# A minibinder against a peptidase C39-like protein

The target was a peptidase C39-like domain-containing protein from Enterobacterales. Its binding site comprised a β-strand, a neighbouring helix, part of another strand and the surrounding loops.

Target sequence: MLIPSKQGDLDCLCGIYSLVNMSTWFYGDRIKPRPLFNYLLREYSEYWSLYKCLTQGIDIPEMDYLIKRLASKYPSQAPLRVTTPFRYKDGLTTQKILSACQVFLDTHTTSRRLILLGDQWHWSLVEHMDSEYLYFFDSHQQEKVSRTSYGLRGNKVRRLYSESVYFVEISPL

Starting minibinder, 78 residues: GFELEAEIEESEEDVFVIVEVRDKETGDGYILVVKKPLEKAKEKIEKVKELVEKYKKGEFTEEDYKELVKTLDELFDL

Structure prediction before any mutation:
């Protein structure tokens, strides 16, 4: 049986898709995915190579920049707060990071919360966690991943890059 | 050291604020994007401007960073 290549099989656009998905997760139909996607690519191309974006994905400085540009397109006065709580910290363990992520998502607050997470292959959005799994709002087929599949060193199925964990909040209107 | 960038645009009724601050030694990073009624945000915006000026003068300390983060949290919740 012939199996066609799927979107994402050959390109590295998961970072851009994650930002579009984050925006529609927050705002629903008030954000049009295609115009936003095109806008983010145009903003990216002002400083970095689109060839690199398509073939290798986007890195931390590029993601930081795009988040700033993205927020200016949001349709409301709802504040956006993004923090990088584990970037370049000493003494981290996978357990400490994932526990903090769960606390962030589980804390009762008026704001809505997502975690933008990068591993060695993929950017995606964690919308929920429990004691065993991370649950993703994903641009491809990554919907649920075991917490035990993550490690900081690369001997696990997934490498957790502490510098690529973004705690994202948007206040209600 | 710290890296601080801020854009503050005031209109007749609103203020639009983008702030990015990073502590290069600890890795702490904070991005706030907010649009607020000018009257409600006025004091906090003046504080942000004061802290940005200290940064431009090379006088930005860890205490100033903590004050900036507090102010940004207040703007987020305002």
């Amino acid at each position: 049986m012939l199996i066609p290549s799927k979107q994402g099989d050959l390109d590295c656009l998961c970072g851009i898709y994650s930002l579009v998905n984050m925006s529609t997760w927050f705002y629903g139909d008030r954000i049009k995915p295609r115009p936003l996607f095109n806008y983010l690519l145009r903003e990216y191309s002002e400083y970095w190579s689109l060839y690199k974006c398509l073939t290798q994905g986007i890195d931390i400085p590029e993601m930081d920049y795009l988040i700033k540009r993205l927020a200016s397109k949001y349709p409301s006065q709802a504040p956006l707060r993004v923090t990088t709580p584990f970037r370049y910290k000493d003494g981290l363990t996978t357990q400490k990071i994932l526990s903090a992520c769960q606390v962030f998502l589980d804390t009762h607050t008026t704001s809505r919360r997502l975690i933008l997470l990068g591993d060695q292959w993929h950017w995606s959005l964690v919308e929920h966690m429990d004691s065993e799994y991370l649950y993703f709002f994903d641009s491809h087929q990554q919907e649920k991943v075991s917490r035990t599949s993550y490690g900081l060193r690369g001997n696990k199925v997934r490498r957790l890059y502490s510098e690529s964990v973004y705690f994202v909040e948007i206040s209600p209107l | 050291g710290f890296e601080l960038e801020a854009e503050i645009e005031e209109s007749e009724e609103d203020v639009f604020v983008i702030v990015e601050v990073r502590d290069k030694e600890t890795g702490d990073g904070y991005i706030l994007v907010v649009k607020k009624p000018l009257e409600k945000a006025k004091e906090k915006i003046e504080k942000v401007k004061e802290l940005v000026e200290k940064y431009k003068k090379g006088e930005f300390t860890e205490e100033d960073y903590k004050e900036l983060v507090k102010t940004l949290d207040e703007l987020f919740d305002l």

The binder's third strand paired with the target strand running from Leu80 to Thr84. Its first two strands faced Lys68 on the target's helix, and its second helix lay near the target's Arg81. All structures and outcomes described here were computed, not measured. At each step, a script made one or more swaps in the best design so far.

## Step 1: Asp77 to Arg

Asp77, in the binder's second helix, had no lasting contact with the target. With arginine in its place, computed binding stayed about the same, and the swap was not kept. The new side chain lay near the target's Arg81, but the pairing of positive charges carried no evident cost.

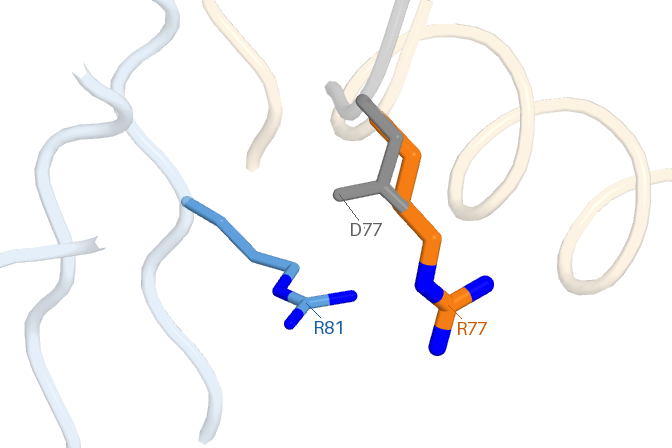
Asp77 to Arg near the target's Arg81, with the old side chain in gray, the new one in orange and the target residue in blue. In every panel, a dashed line is a polar contact in that particular model; a bond that most other predictions lack is treated as absent in the text.

## Step 2: Lys36 to Tyr

Tyrosine replaced Lys36, a third-strand residue that grazed the target's Pro79. The variant scored above the starting design and became the best design so far. Tyr36 rested against Pro79, and the good fit of aromatic rings to proline may explain the gain. Elsewhere, the binder's Glu7 formed a salt bridge with the target's Arg69, and its Leu32 met the target's Arg81.

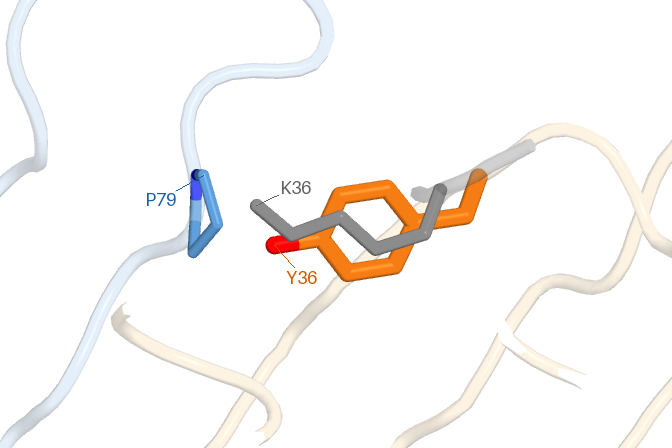
Lys36 to Tyr, with the target's Pro79.

## Step 3: Pro37 to Asp

The binder's next residue, Pro37, lightly touched the target's Gln77 and was swapped for aspartate. Computed binding went down, so proline stayed. Asp37 made the same faint contact, which left the loss unexplained.

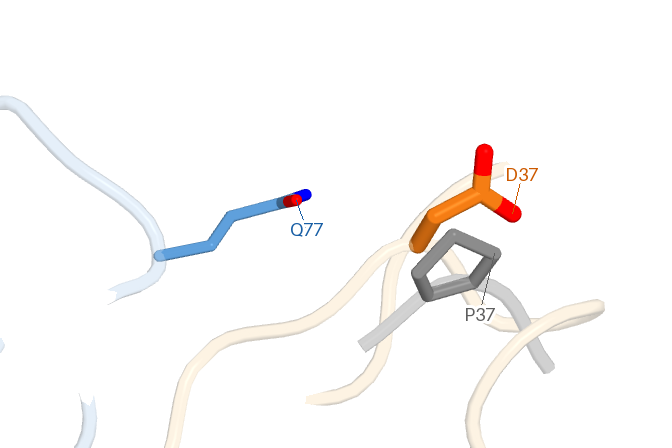
Pro37 to Asp, with the target's Gln77.

## Step 4: Tyr30 to Asn

Tyr30, on the binder's third strand, lay across the target's Arg81 and Thr83 and hydrogen-bonded to the arginine. The asparagine variant scored below the best design so far and was set aside. Asn30 only brushed the target's Arg81, Val82 and Thr83, and the binder's Gly29 lost its hydrogen bonds to the target's Thr84. The broad tyrosine ring had probably helped hold the paired strands together.

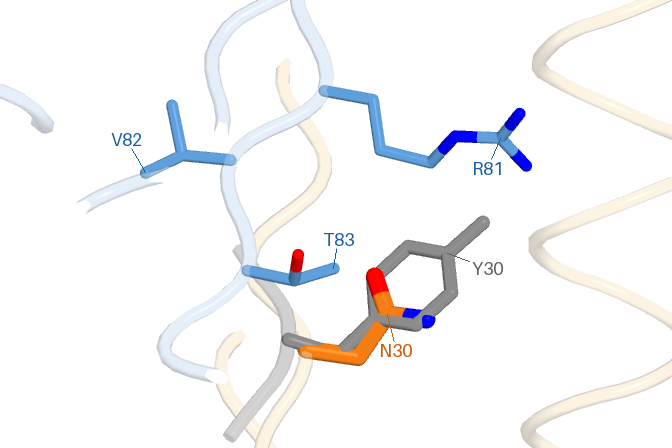
Tyr30 to Asn beside the target's Arg81, Val82 and Thr83.

## Step 5: Tyr30 to Asp

The same tyrosine, with its contacts to the target's Arg81 and Thr83, was next replaced by aspartate. This design was also expected to be a weaker binder, and Tyr30 remained. Asp30 formed a salt bridge with Arg81, but the packing against Thr83 was gone, as was the backbone pairing of the binder's Gly29 with the target's Thr84. A complementary charge apparently could not make up for the ring.

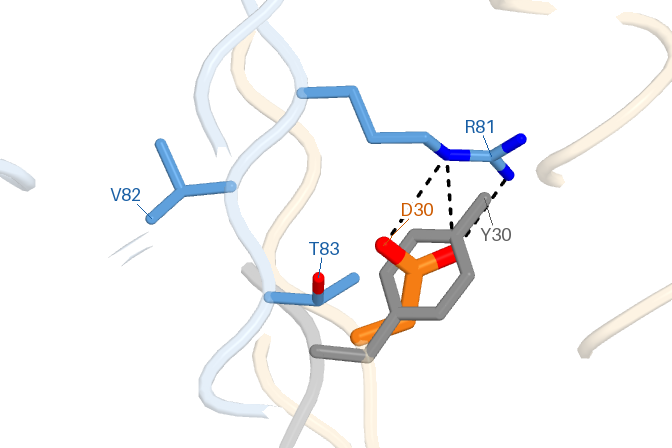
Tyr30 to Asp beside the target's Arg81, Val82 and Thr83.

## Step 6: Gly27 to Ser, Leu32 to Phe, Leu75 to Ile and Phe76 to Val

These four swaps came together. On the binder's third strand, Gly27 skimmed the target's Thr84 and Arg87, and Leu32 leaned on its Arg81. In the second helix, Leu75 grazed the target's Pro79, while Phe76 nestled among target residues Pro79, Leu80, Arg81, Ser111 and Glu169 to Ser171.

Computed binding fell sharply, and all four swaps were discarded. The binder could no longer be placed reliably on the target. Shrinking the well-surrounded Phe76 was a plausible cause, but this step could not separate it from the others.

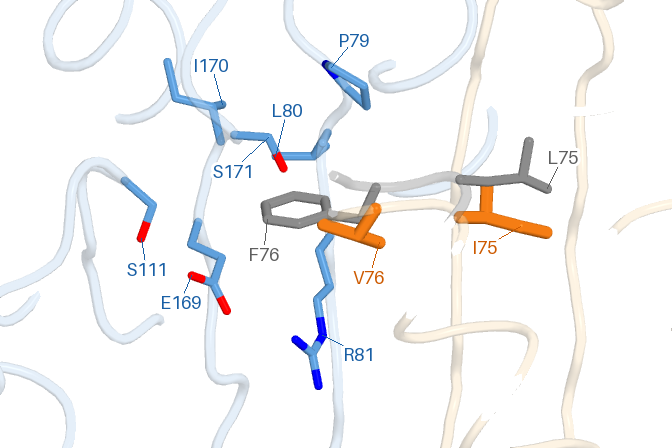
Phe76 to Val and Leu75 to Ile, with target residues including Pro79, Arg81 and Ser171.

## Step 7: Val34 to Ala

Val34, on the binder's third strand, sat against the target's Pro79 and was trimmed to alanine. Computed binding went up, and the swap was carried forward. Ala34 still touched Pro79, while the binder's Leu32 lost contact with the target's Arg81. No new contact accounted for the gain, though a smaller side chain may have fitted more easily against the proline.

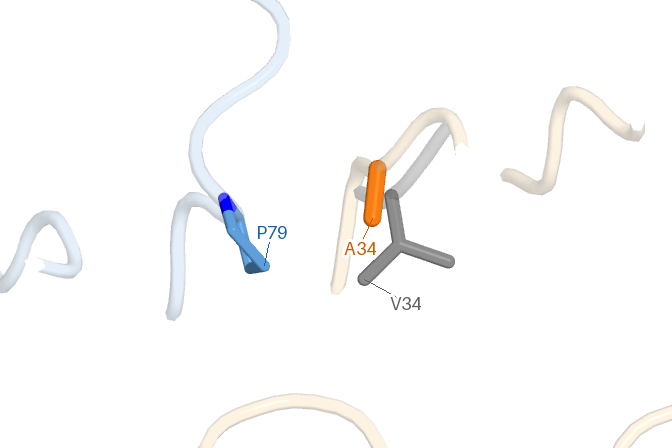
Val34 to Ala, with the target's Pro79.

## Step 8: Asp28 to Glu

Asp28, early in the binder's third strand, formed a salt bridge with the target's Lys89. Lengthening it to glutamate left computed binding essentially unchanged, and the swap was not adopted. Glu28 kept the bridge and added packing against the lysine, suggesting that either acid could reach this flexible partner.

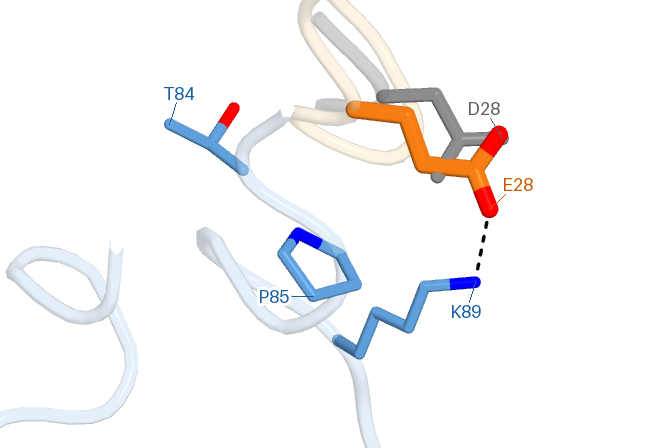
Asp28 to Glu, with the target's Thr84, Pro85 and Lys89.

## Step 9: Ile31 to Tyr, Lys35 to Tyr, Tyr36 to Phe and Phe76 to Pro

Three of these swaps fell on the binder's third strand, where Ile31 touched the target's Lys68 and paired with the backbone of its Val82. Lys35 and Tyr36 rested on the target's Gln77 and Pro79, respectively. The fourth replaced Phe76 in its pocket by the target's Arg81 and Ser171.

The variant scored far below the best design so far and was dropped. No dependable bound arrangement emerged. Proline could have disturbed the helix and vacated the pocket, or Tyr31 could have crowded the interface, but neither effect was isolated.

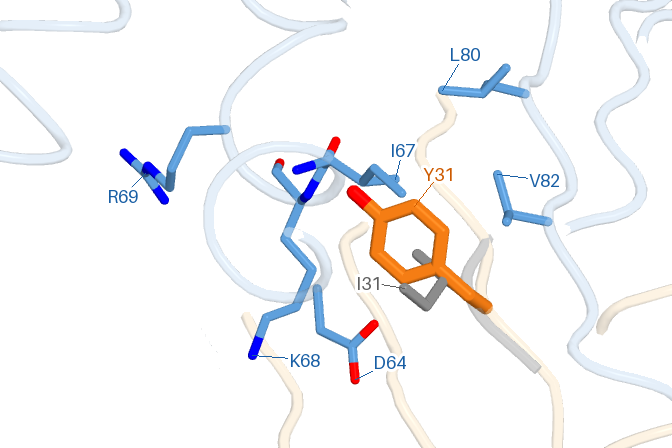
Ile31 to Tyr, overlaid on the earlier design's pose, with target residues including Asp64, Lys68 and Val82.

## Step 10: Phe76 to Gln

The binder's Phe76, which filled that pocket and hydrogen-bonded through its backbone to the target's Ser171, was now changed alone, to glutamine. The result was expected to be a much weaker binder and was not kept. Its position on the target was uncertain. A flexible, polar amide probably could not reproduce the packing of a flat, nonpolar ring.

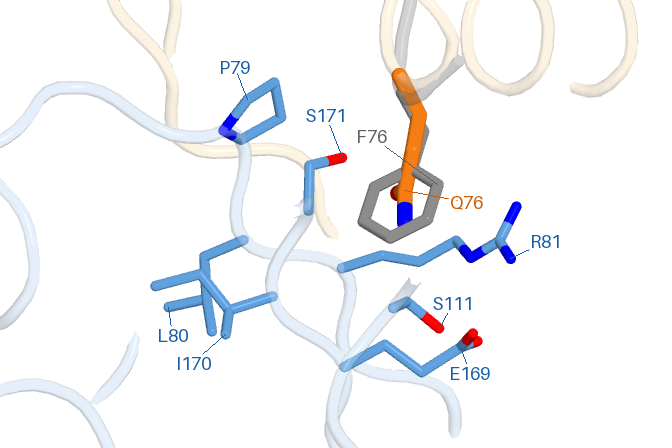
Phe76 to Gln, overlaid on the earlier design's pose, with target residues including Pro79, Arg81 and Ser171.

## Step 11: Glu5 to Gln, Thr26 to Trp, Gly29 to Tyr and Phe76 to Tyr

Before these swaps, Glu5 on the binder's first strand formed a salt bridge with the target's Lys68, and its loop residue Thr26 skimmed the target's Arg87 to Lys89. Gly29 paired with the target's Thr84, and Phe76 occupied the pocket.

Computed binding dropped steeply, and none of the swaps was retained. Gln5 made a hydrogen bond in place of the salt bridge, and Trp26 only grazed Lys89. Tyr29 kept its backbone bonds and reached the target's Asp64, while Tyr76 stayed in the pocket and hydrogen-bonded to the target's Ser111. The bridge from the binder's Glu7 to the target's Arg69 also disappeared. Poorer charge pairing along the target's helix may have contributed, although no single swap could be blamed.

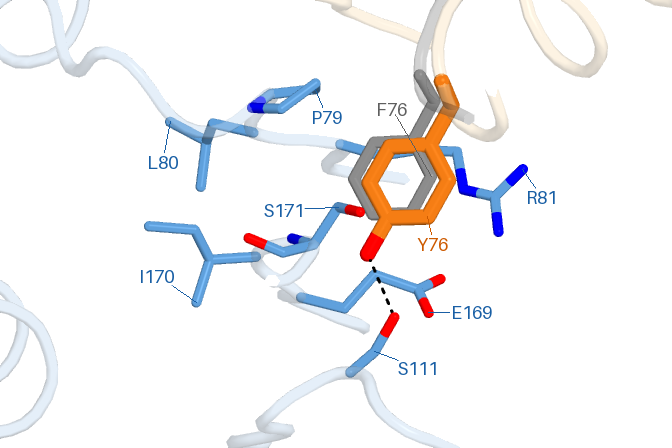
Phe76 to Tyr among target residues including Pro79, Ser111 and Ser171.

## Step 12: Phe16 to Asn

Asparagine replaced Phe16, which lay on the binder's second strand against the target's Ser72. The variant scored about level with the best design so far, and phenylalanine stayed. Asn16 made no persistent contact, so the ring's contribution had probably been small.

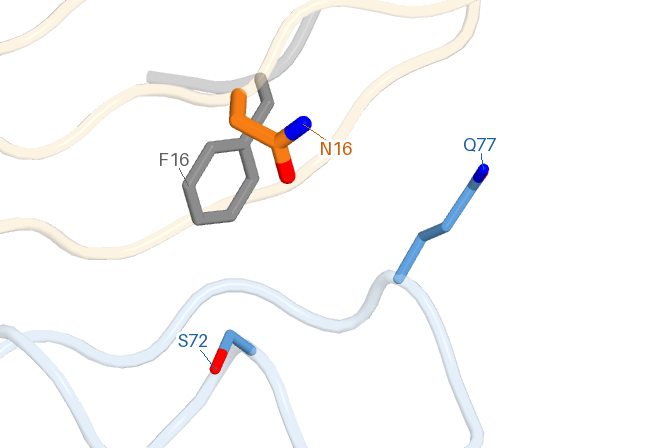
Phe16 to Asn, with the target's Ser72 and Gln77.

## Step 13: Ile31 to Ser

The binder's Ile31, with its side chain against the target's Lys68 and its backbone bonded to the target's Val82, was swapped for serine. Computed binding went far down, and isoleucine was retained. Ser31 hardly reached Val82, the binder shifted, and its Gly29 lost backbone pairing with the target's Thr84. Isoleucine's branched hydrocarbon probably braced the strand against the nonpolar stem of Lys68, a job for which serine was too small and polar.

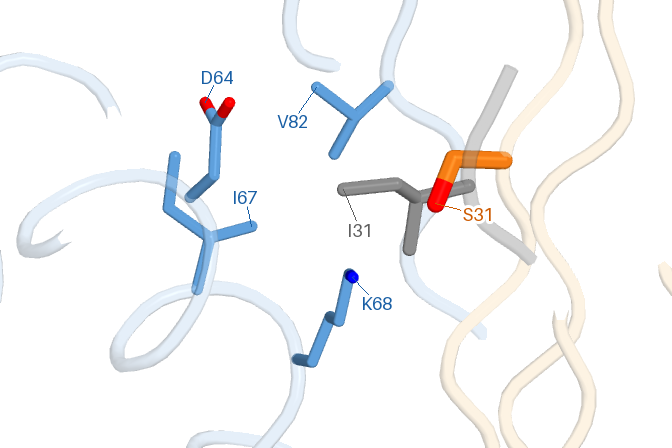
Ile31 to Ser, with the target's Asp64, Ile67, Lys68 and Val82.

## Step 14: Glu7 to Asp

Glu7, on the binder's first strand, formed a salt bridge with the target's Arg69. Shortening it to aspartate made little difference to computed binding, and the best design so far stood. Asp7 had no regular contact with the target, which suggested that this bridge was dispensable.

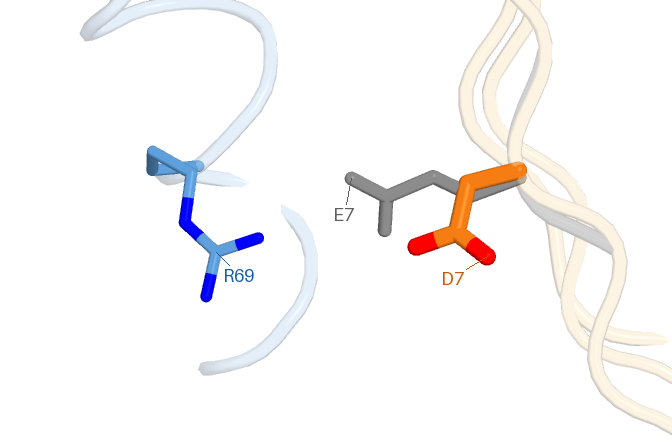
Glu7 to Asp, with the target's Arg69.

## Step 15: Phe76 to Val

Valine replaced the binder's Phe76 in the pocket by the target's Pro79 and Arg81, this time without other swaps. The design scored far below the best design so far and was rejected. It had no well-defined placement on the target. Valine is nonpolar but was probably too short for the pocket, and it suits helices poorly. This swap alone was enough to produce a loss like that in step 6.

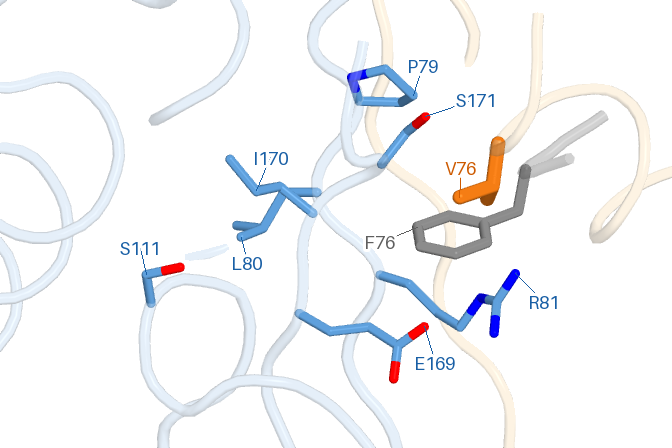
Phe76 to Val among target residues including Pro79, Arg81 and Ile170.

## Step 16: Phe76 to Arg

The binder's Phe76, whose target neighbours included both Arg81 and Glu169, was changed to arginine. A far weaker binder was predicted, and phenylalanine again stayed. The complex could not be modelled with confidence. Length apparently did not substitute for the ring, and confining a positive charge beside Arg81 may have added a penalty.

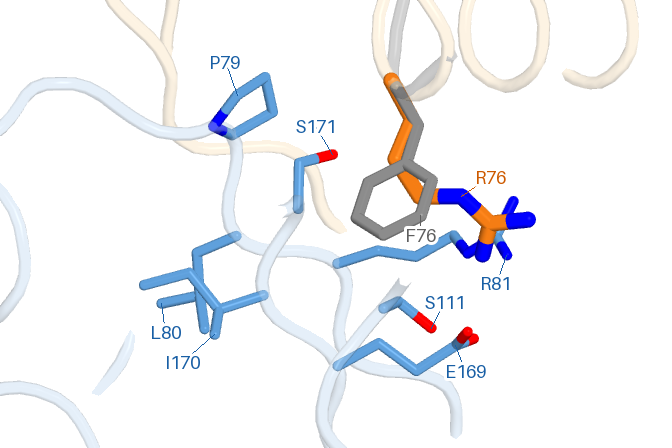
Phe76 to Arg, overlaid on the earlier design's pose, with target residues including Arg81, Ser111 and Glu169.

## Step 17: Glu20 to Asp, Arg22 to Phe, Asp28 to Glu and Pro37 to Asp

On the binder's second strand, Glu20 bridged to the target's Lys68 but lay close to its acidic Asp64, while Arg22 sat near the target's like-charged Arg87. On the third strand, Asp28 paired with the target's Lys89, and Pro37 had no lasting contact.

With all four swapped, computed binding went up, giving a new best design so far. Asp20 kept the bridge to Lys68 without approaching Asp64, and Phe22 lay against the target's Arg87 and Tyr88. Glu28 held Lys89 and touched the target's Pro85, while Asp37 still had no steady partner. The binder's Gly27 gained a backbone hydrogen bond with Arg87, although its Phe76 lost contact with the target's Leu80.

Relief of charge repulsion and new aromatic packing were plausible reasons. Alone, in earlier designs, Asp28 to Glu had been neutral and Pro37 to Asp unfavorable. That pointed toward positions 20 and 22, though neither was tested separately.

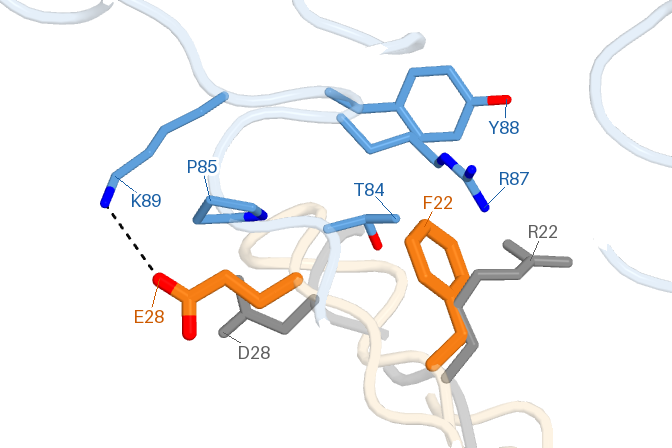
Asp28 to Glu and Arg22 to Phe, with the target's Thr84, Pro85, Arg87, Tyr88 and Lys89.

## The resulting design

The design from step 17 was the best overall and was expected to be a far stronger binder than the starting one. It carried Lys36 to Tyr, Val34 to Ala, Glu20 to Asp, Arg22 to Phe, Asp28 to Glu and Pro37 to Asp.

Final sequence: GFELEAEIEESEEDVFVIVDVFDKETGEGYILVAKYDLEKAKEKIEKVKELVEKYKKGEFTEEDYKELVKTLDELFDL

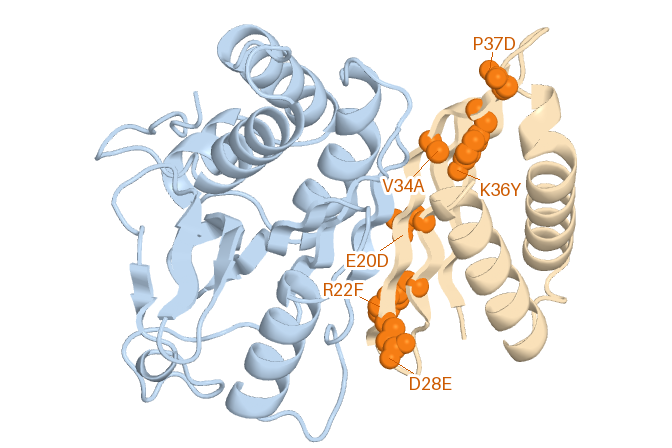
The whole final complex, with the target in pale blue, the binder in pale orange and the side chains that differ from the start as orange spheres.

## What this target wants from a binder

The predictions favored a binder strand paired with the target's Leu80 to Thr84 and supported by well-fitted side chains. The clearest preferences on the binder were phenylalanine at 76 for the pocket, a branched nonpolar isoleucine at 31 against the target's Lys68, and tyrosine at 30 across the target's Arg81 and Thr83.

Around the target's Pro79, they favored a small alanine at binder position 34 and an aromatic tyrosine at 36. Aspartate at 20 facing the target's Lys68 and phenylalanine at 22 facing its Arg87 and Tyr88 were supported only as part of a group. Binder positions 7, 16, 28 and 77 tolerated the swaps tried.

The changes to avoid were glutamine, valine or arginine at 76, serine at 31, and asparagine or aspartate at 30. In these models, preserving close packing at those positions mattered more than adding a salt bridge or keeping a peripheral one.